# Mutating a minibinder against RNA polymerase subunit sigma-70

A tyrosine, next to a phenylalanine near the end of a helix, gives this site on RNA polymerase subunit sigma-70 from Spongiibacteraceae its aromatic landmark. A 93-residue minibinder lays its first helix across the site, with further contacts from its strands and third helix. All structures and outcomes here are computed, and none comes from measurement.

Target sequence: MGFSVQLSDFELMRRVADGDQQAFSTLLDRHSKMVLNLSYRIVLSRDDAEDLCQEVFERLWTQAPTWRDDAKLTTWLHRVTSNLALNYSQRVQQRHVLDDGLVEFIVDSAVSDEPVNEDENTAVLDALKALPDSQRAVMAFRFYQDTSVKDIAKIMGLSAKAVESLIGRAKQQLKARLGGRE

Starting binder: DDDDDDEYFDALIRRAAILLDIILNYERATEEERRTGLLLLAELDGYAYYYNLREGVLYVRPAGDDSIESLRRITATEYPAAIRRHYREERAR

The two are predicted to dock like this:
């Protein structure tokens, strides 16, 4: 008897607005992994990503009574997650809390569909680790989610020109650290 | 946008998302995931996406389906593309 996935996010949000904690648990089960993955890509700390995820879903609970069906819930979740992750980096000193032993193990055994340059996966992770959180966030929006520059600007509270500059600087930092393809 | 250089770096960045997802979910893996080596990364649009820790290969199957027979190997470009497709379809609604 599979999972009960027949209710839409909108229908679940309407039930959450009425205080239905089971509907909230269903939304949490459905979406928490995506929220955690996005948080982690920005802050690179499991514990911080878990804290951010909890705050995201607290905000979801509060937002439910005014939720409108003019955008997907996952779009809202991404916006809130990214805003909280950026606010987190402004409130606390940034730290990059990747487990060195685990990272090396996972990277060494990471899949590739074809032979890749040795240590290319390790190099790209090190380059991302060196980026400021705002640059990691813009890279996640632009390249993982295909978010337009205009929409990124709205999420981050920047002009479109500033976002384009931020993307360009992030790519230059990555290219510099990866040493190009020479 | 630009040439093959930009396309190469874009693909490399998208692969990095896979690696970060693997690292996080490995740190949070259940006892069963550690035992079987089949690590759930995401559920998108009714499909569940996995990384097999022993093979180093990505898989997909229908969400809620536990059969090994339903697992289909996917490429390192297909998982990030599934994420992007999911969010593009969001905006179209």
């Amino acid at each position: 008897m599979g999972f009960s996935v027949q209710l839409s996010d909108f229908e679940l949000m309407r039930r959450v607005a009425d205080g239905d904690q089971q509907a909230f648990s269903t939304l949490l089960d459905r979406h928490s992994k995506m929220v955690l993955n996005l948080s982690y890509r920005i802050v690179l700390s499991r514990d911080d990503a878990e804290d951010l995820c909890q705050e995201v879903f607290e905000r979801l609970w509060t937002q439910a009574p005014t939720w409108r069906d003019d955008a997907k819930l996952t779009t809202w979740l991404h916006r809130v997650t990214s805003n909280l992750a950026l606010n987190y980096s402004q409130r606390v000193q940034q730290r990059h809390v990747l487990d060195d032993g685990l990272v090396e193990f996972i990277v060494d055994s990471a899949v590739s569909d074809e032979p890749v340059n040795e240590d290319e996966n390790t190099a790209v992770l090190d380059a991302l680790k060196a980026l400021p959180d705002s640059q990691r966030a813009v890279m996640a929006f632009r390249f993982y989610q295909d978010t337009s520059v205009k929409d990124i600007a709205k999420i981050m509270g920047l002009s479109a020109k500033a976002v384009e500059s931020l993307i360009g600087r992030a790519k230059q930092q990555l290219k510099a650290r990866l040493g190009g393809r020479e | 946008d630009d040439d093959d250089d930009d396309e190469y770096f874009d693909a490399l960045i998208r692969r990095a998302a896979i690696l970060l997802d693997i690292i996080l979910n490995y740190e949070r893996a259940t006892e069963e995931e550690r035992r079987t080596g089949l690590l759930l990364l995401a559920e998108l649009d009714g499909y569940a996406y996995y990384y097999n820790l022993r093979e180093g290969v990505l898989y997909v199957r229908p969400a809620g389906d536990d059969s090994i027979e339903s697992l289909r190997r996917i490429t390192a470009t297909e998982y990030p593309a599934a994420i992007r497709r999911h969010y593009r379809e969001e905006r179209a609604r």

Each mutant is made from the best design so far, called the parent. Mutated residues belong to the binder, and their contact partners to the target.

## A17Y and I23L

In the first helix, Ala17 rests against the target's Tyr144, and Ile23 against Tyr40, Val103 and Ile106. Together, these mutations in the binding region are predicted to favor binding, and the mutant becomes the parent.

Tyr17 reaches Arg41, Leu128, Met139, Ala140 and Tyr144, and hydrogen-bonds to the backbone of Arg136 and Ala140. Leu23 trades Tyr40 for Leu102. The tyrosine plausibly fills a pocket that alanine leaves empty, though either mutation could contribute.

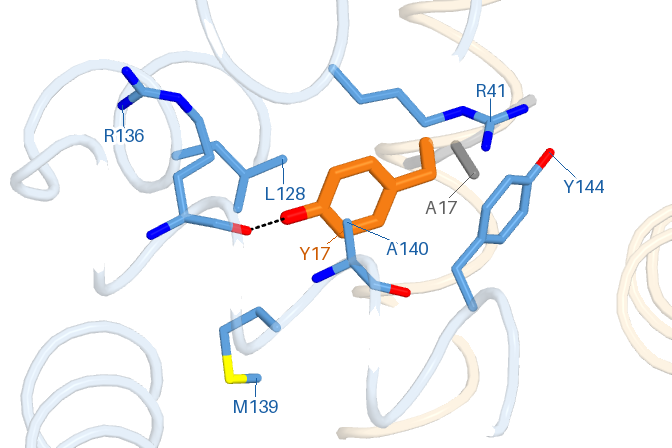
A17Y, with the old side chain gray, the new one orange, and target residues Arg41, Leu128, Arg136, Met139, Ala140 and Tyr144 blue. Dashes in these pictures mark polar contacts in a single prediction; the discussion ignores those that don't recur across predictions.

## L23V and R84W

Leu23 touches Leu102, Val103 and Ile106, while Arg84, in the third helix, lies along Tyr144, Gln145 and Asp146. Probably, on the prediction, this pair leaves the binder holding the target less tightly.

Val23 keeps only Leu102, and Trp84 exchanges Asp146 for His78. Shorter hydrophobic reach and the loss of a positive charge beside Asp146 may both matter.

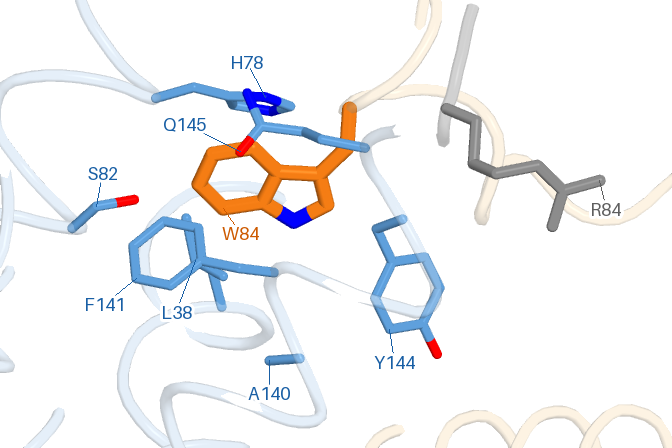
R84W near target His78, Tyr144 and Gln145, with the old binder superposed on the new pose.

## D21N and L41F

Asp21 forms a salt bridge with the target's Arg41, hydrogen-bonds to Tyr144 and touches Asn37. The binder's Leu41, in the first strand, makes a backbone hydrogen bond to Asn37. In the model, the mutations render the binder far less potent at binding.

Phe41 preserves the backbone bond, and Asn21 still bonds to Tyr144, but the salt bridge is gone. Leaving Arg41 without its counter-charge is a likely cost, although the bulkier phenylalanine may share the blame.

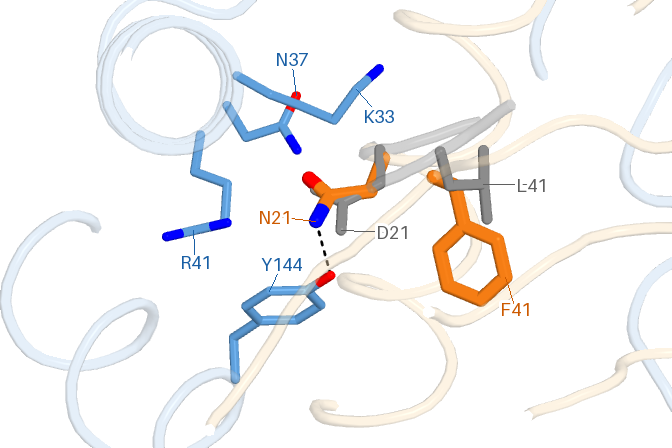
D21N and L41F with target Lys33, Asn37, Arg41 and Tyr144.

## L20Q and Y51F

Leu20 sits among Tyr40, Leu44, Leu98 and Leu125. Tyr51, in the second strand, hydrogen-bonds to the backbone of Ser109 and Ala110. Computed binding places this mutant far below the parent.

Gln20 retains only Leu125, and Phe51 touches Ile106 and Ala110 without hydrogen bonding. A polar amide probably suits the greasy cluster poorly, and the missing hydroxyl may add to the loss.

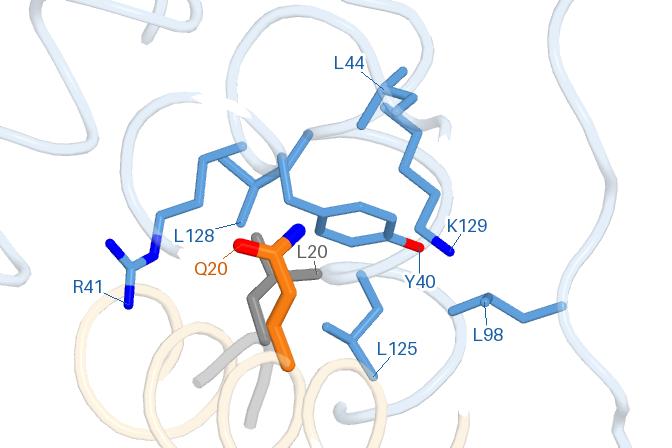
L20Q with target residues including Tyr40, Leu44, Leu98 and Leu125.

## D6Y and Y8K

Early in the first helix, Asp6 pairs with Lys175 and Tyr8 hydrogen-bonds to Glu120. When both mutations enter the parent, predicted binding declines.

Tyr6 lies against Phe143, and Lys8 finds no lasting partner. The aromatic contact apparently cannot repay the lost polar links.

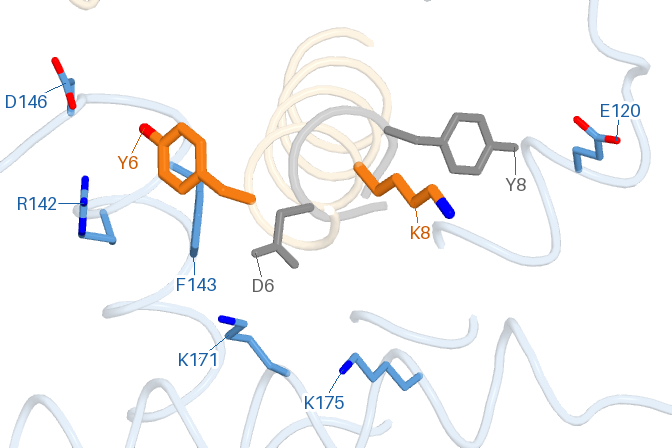
D6Y and Y8K with target residues including Glu120, Phe143 and Lys175.

## Y79P

Tyr79, in the third helix, only grazes Asn37 and Tyr144. After Y79P, the expected affinity is lower.

Pro79 has no stable contact, and the binder's Ile83 and Arg84 lose Tyr144 and Gln145, respectively. Proline may disturb the helix, or the tyrosine may help position it.

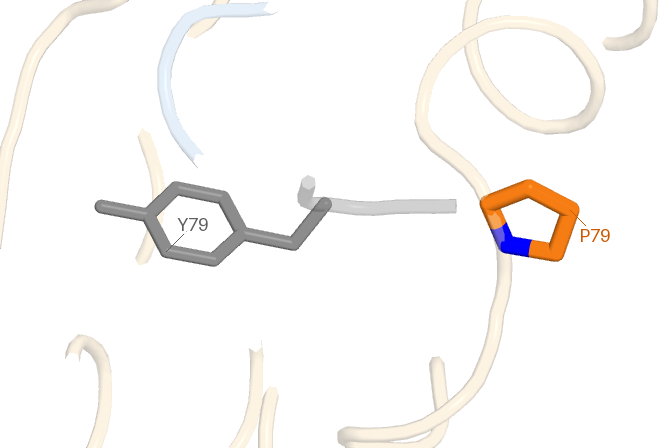
Y79P, with the old binder superposed on the new pose and no target residue near enough to draw.

## D21E and L24I

Asp21 pairs with Arg41, while Leu24, a turn along, nestles against Leu36, Asn37, Tyr40 and Arg46. These conservative interface changes are predicted to disfavor binding.

Glu21 hydrogen-bonds to Asn37 and Tyr144 but misses the salt bridge, and Ile24 loses Asn37. Charge and hydrophobicity are preserved, so side-chain length or branching seems to matter here.

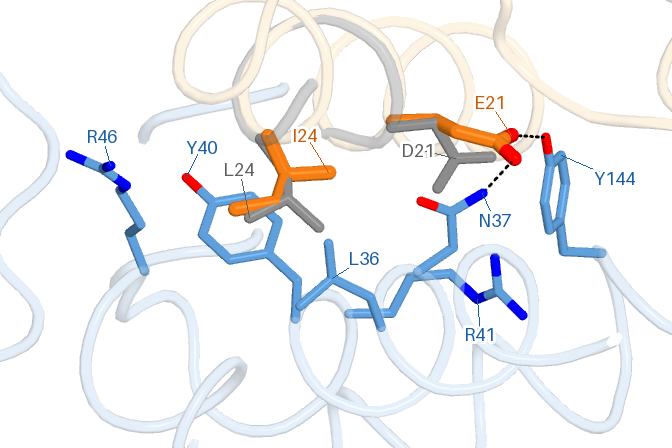
L24I and D21E with target Leu36, Asn37, Tyr40, Arg41, Arg46 and Tyr144.

## E27K

Glu27, late in the first helix, touches Leu102. The model suggests that reversing its charge probably leaves the binder less tightly bound.

Lys27 keeps Leu102 and adds a salt bridge to Asp99 and a backbone hydrogen bond to Arg46. These contacts do not explain the decline.

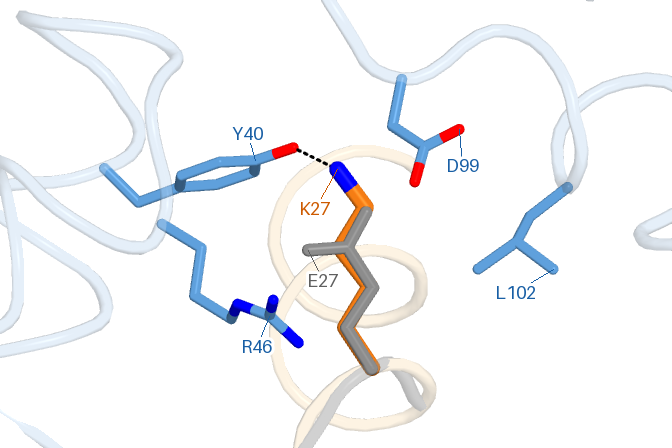
E27K with target Tyr40, Arg46, Asp99 and Leu102.

## Y79H and R93H

Tyr79 brushes Asn37 and Tyr144, and the terminal Arg93 has no regular partner. The two histidines render the binder less potent in predicted binding.

His79 hydrogen-bonds to Asp146, while His93 remains free. The binder shifts, its Ile83 losing Tyr144 and its Arg84 losing Asp146. As with proline, replacing Tyr79 may unseat the third helix, though R93H could contribute.

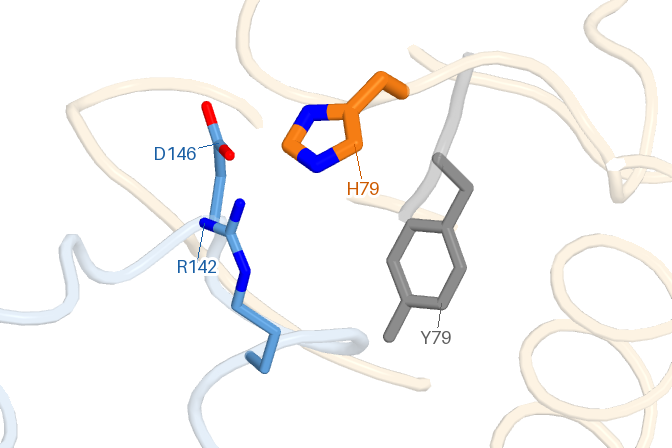
Y79H near target Arg142 and Asp146, with the old binder superposed on the new pose.

## L24V and Y51F

Leu24 contacts Leu36, Asn37, Tyr40 and Arg46, and Tyr51 grips the backbone of Ser109 and Ala110. The calculation places this pair below the parent.

Val24 falls short of Arg46, and Phe51 merely skims Ser109. Both mutants carrying Y51F lose its hydrogen bonds and fare worse, which suggests a useful hydroxyl without isolating its effect.

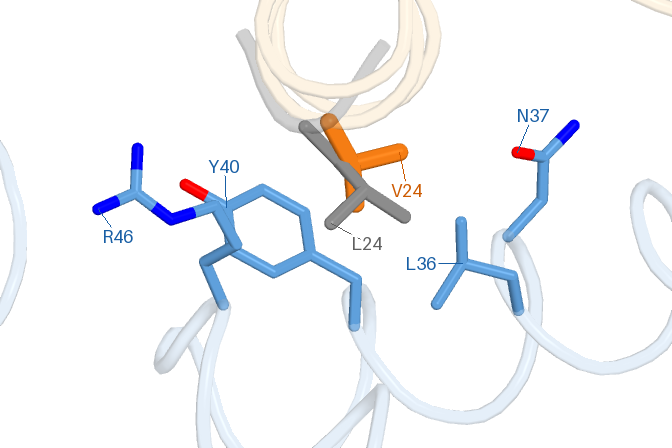
L24V with target Leu36, Asn37, Tyr40 and Arg46.

## D10N

Asp10, in the first helix, leans on Phe143. When D10N is introduced, modelled binding improves, and this mutant becomes the parent.

Asn10 keeps the same contact. Farther off, the binder's Glu90 gains a hydrogen bond to Thr74 and its Tyr87 loses Met34. A neutral amide may be easier than a carboxylate to shield from water against an aromatic ring.

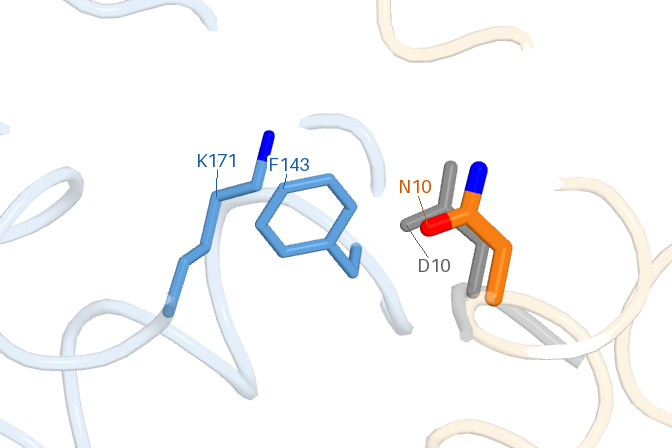
D10N with target Phe143 and Lys171.

## L41N and R84V

Leu41 makes its backbone bond to Asn37, and Arg84 now touches Asp146. After these mutations, the computed affinity is far lower.

Asn41 keeps the bond, but Val84 has no steady partner. The binder moves, and its Ile22 and Leu23 leave Ile106. Either original residue may help hold the binder in register.

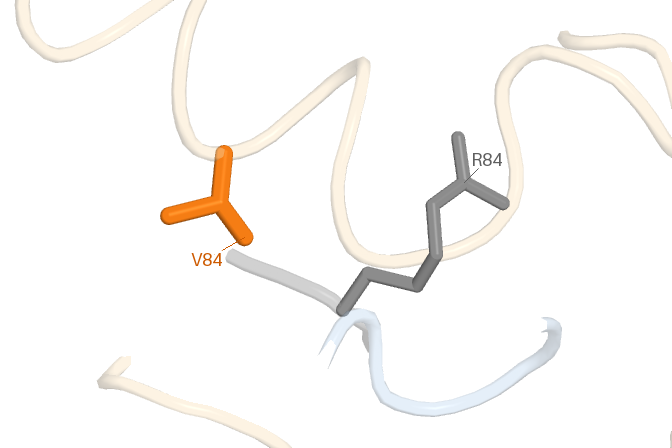
R84V, with the old binder superposed on the new pose and no target residue near enough to draw.

## A16G and E27A

Ala16 contacts Val124 and Leu128. Glu27 now touches Arg46 and Leu102, with a backbone hydrogen bond to Arg46. Trimming both side chains is predicted to favor binding, and the mutant becomes the parent.

Gly16 sits lightly against Val124, Leu125 and Leu128, and Ala27 keeps only the backbone bond. The sparser contacts do not account for the gain, and neither mutation can be credited alone.

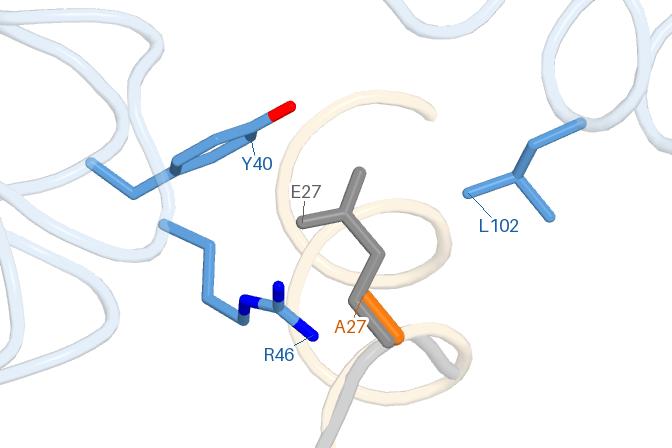
E27A with target Tyr40, Arg46 and Leu102.

## Y17A and L23I

These mutations restore two starting residues. Tyr17 occupies the pocket between Arg41, Leu128 and Met139, and Leu23 touches Val103, Ile106 and Leu125. The reversion is expected to leave the binder far less tightly bound.

Ala17 keeps only Arg41 and Tyr144, with no hydrogen bonds, Ile23 makes only glancing contacts, and the binder shifts. This supports the pair as an anchor, again without separating their roles.

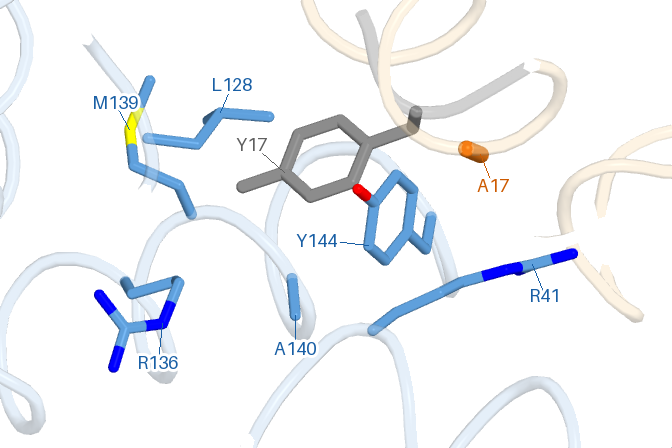
Y17A with target Arg41, Leu128, Arg136, Met139, Ala140 and Tyr144.

## N25H

Asn25, in the first helix, hydrogen-bonds to Lys33 and Asn37. In the prediction, N25H renders the binder less potent at binding.

His25 keeps the bond to Asn37 but only rests against Lys33, which also loses its backbone hydrogen bond with the binder's Leu40. The ring probably fits this polar network less well than the compact amide.

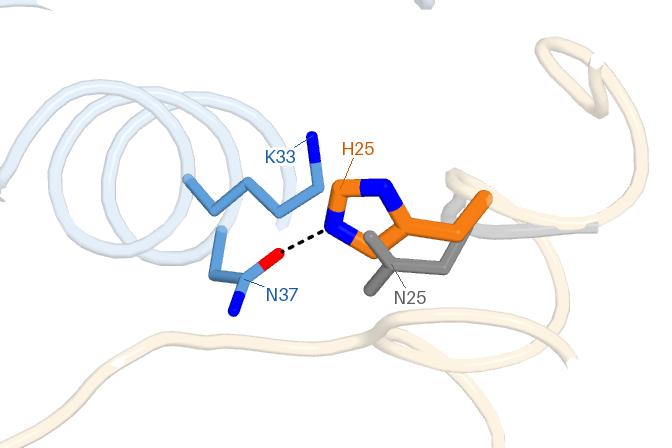
N25H with target Lys33 and Asn37.

## What this target wants from a binder

The best design carries D10N, A16G, A17Y, I23L and E27A. Its predicted binding is far better than that of the start, and its interface is modelled with confidence.

Final binder: DDDDDDEYFNALIRRGYILLDILLNYARATEEERRTGLLLLAELDGYAYYYNLREGVLYVRPAGDDSIESLRRITATEYPAAIRRHYREERAR

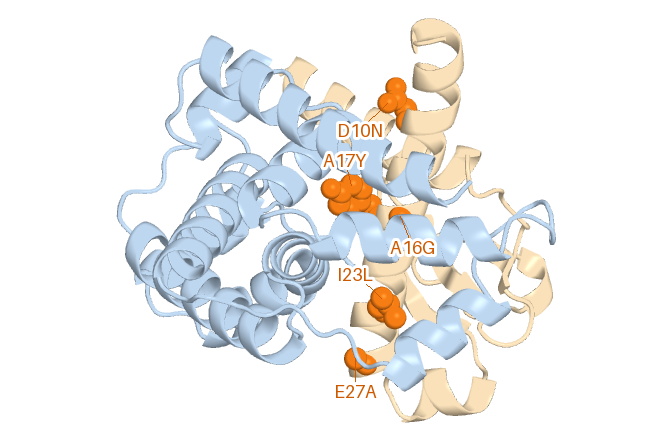
The final complex, with the target pale blue, the binder pale orange and side chains that differ from the start as orange spheres.

The first helix carries most of the interface. The predictions favor Tyr17 together with Leu23, the tyrosine filling a pocket and bonding to target backbone while the leucine meets Val103 and Ile106. Around them, they favor leucines at 20 and 24 against the target's Tyr40, a short acid at 21 for Arg41, and small amides at 10 and 25. Glycine at 16 and alanine at 27 are favored as a pair. Asp6, Tyr8, Leu41, Tyr51, Tyr79 and Arg84 appear worth keeping in the binder, although most of that evidence comes from double mutants.

The predictions argue against lysine at 27, histidine at 25 and proline at 79. More tentatively, they discourage a polar residue at 20, β-branched residues at 23 and 24, and neutralizing or lengthening Asp21.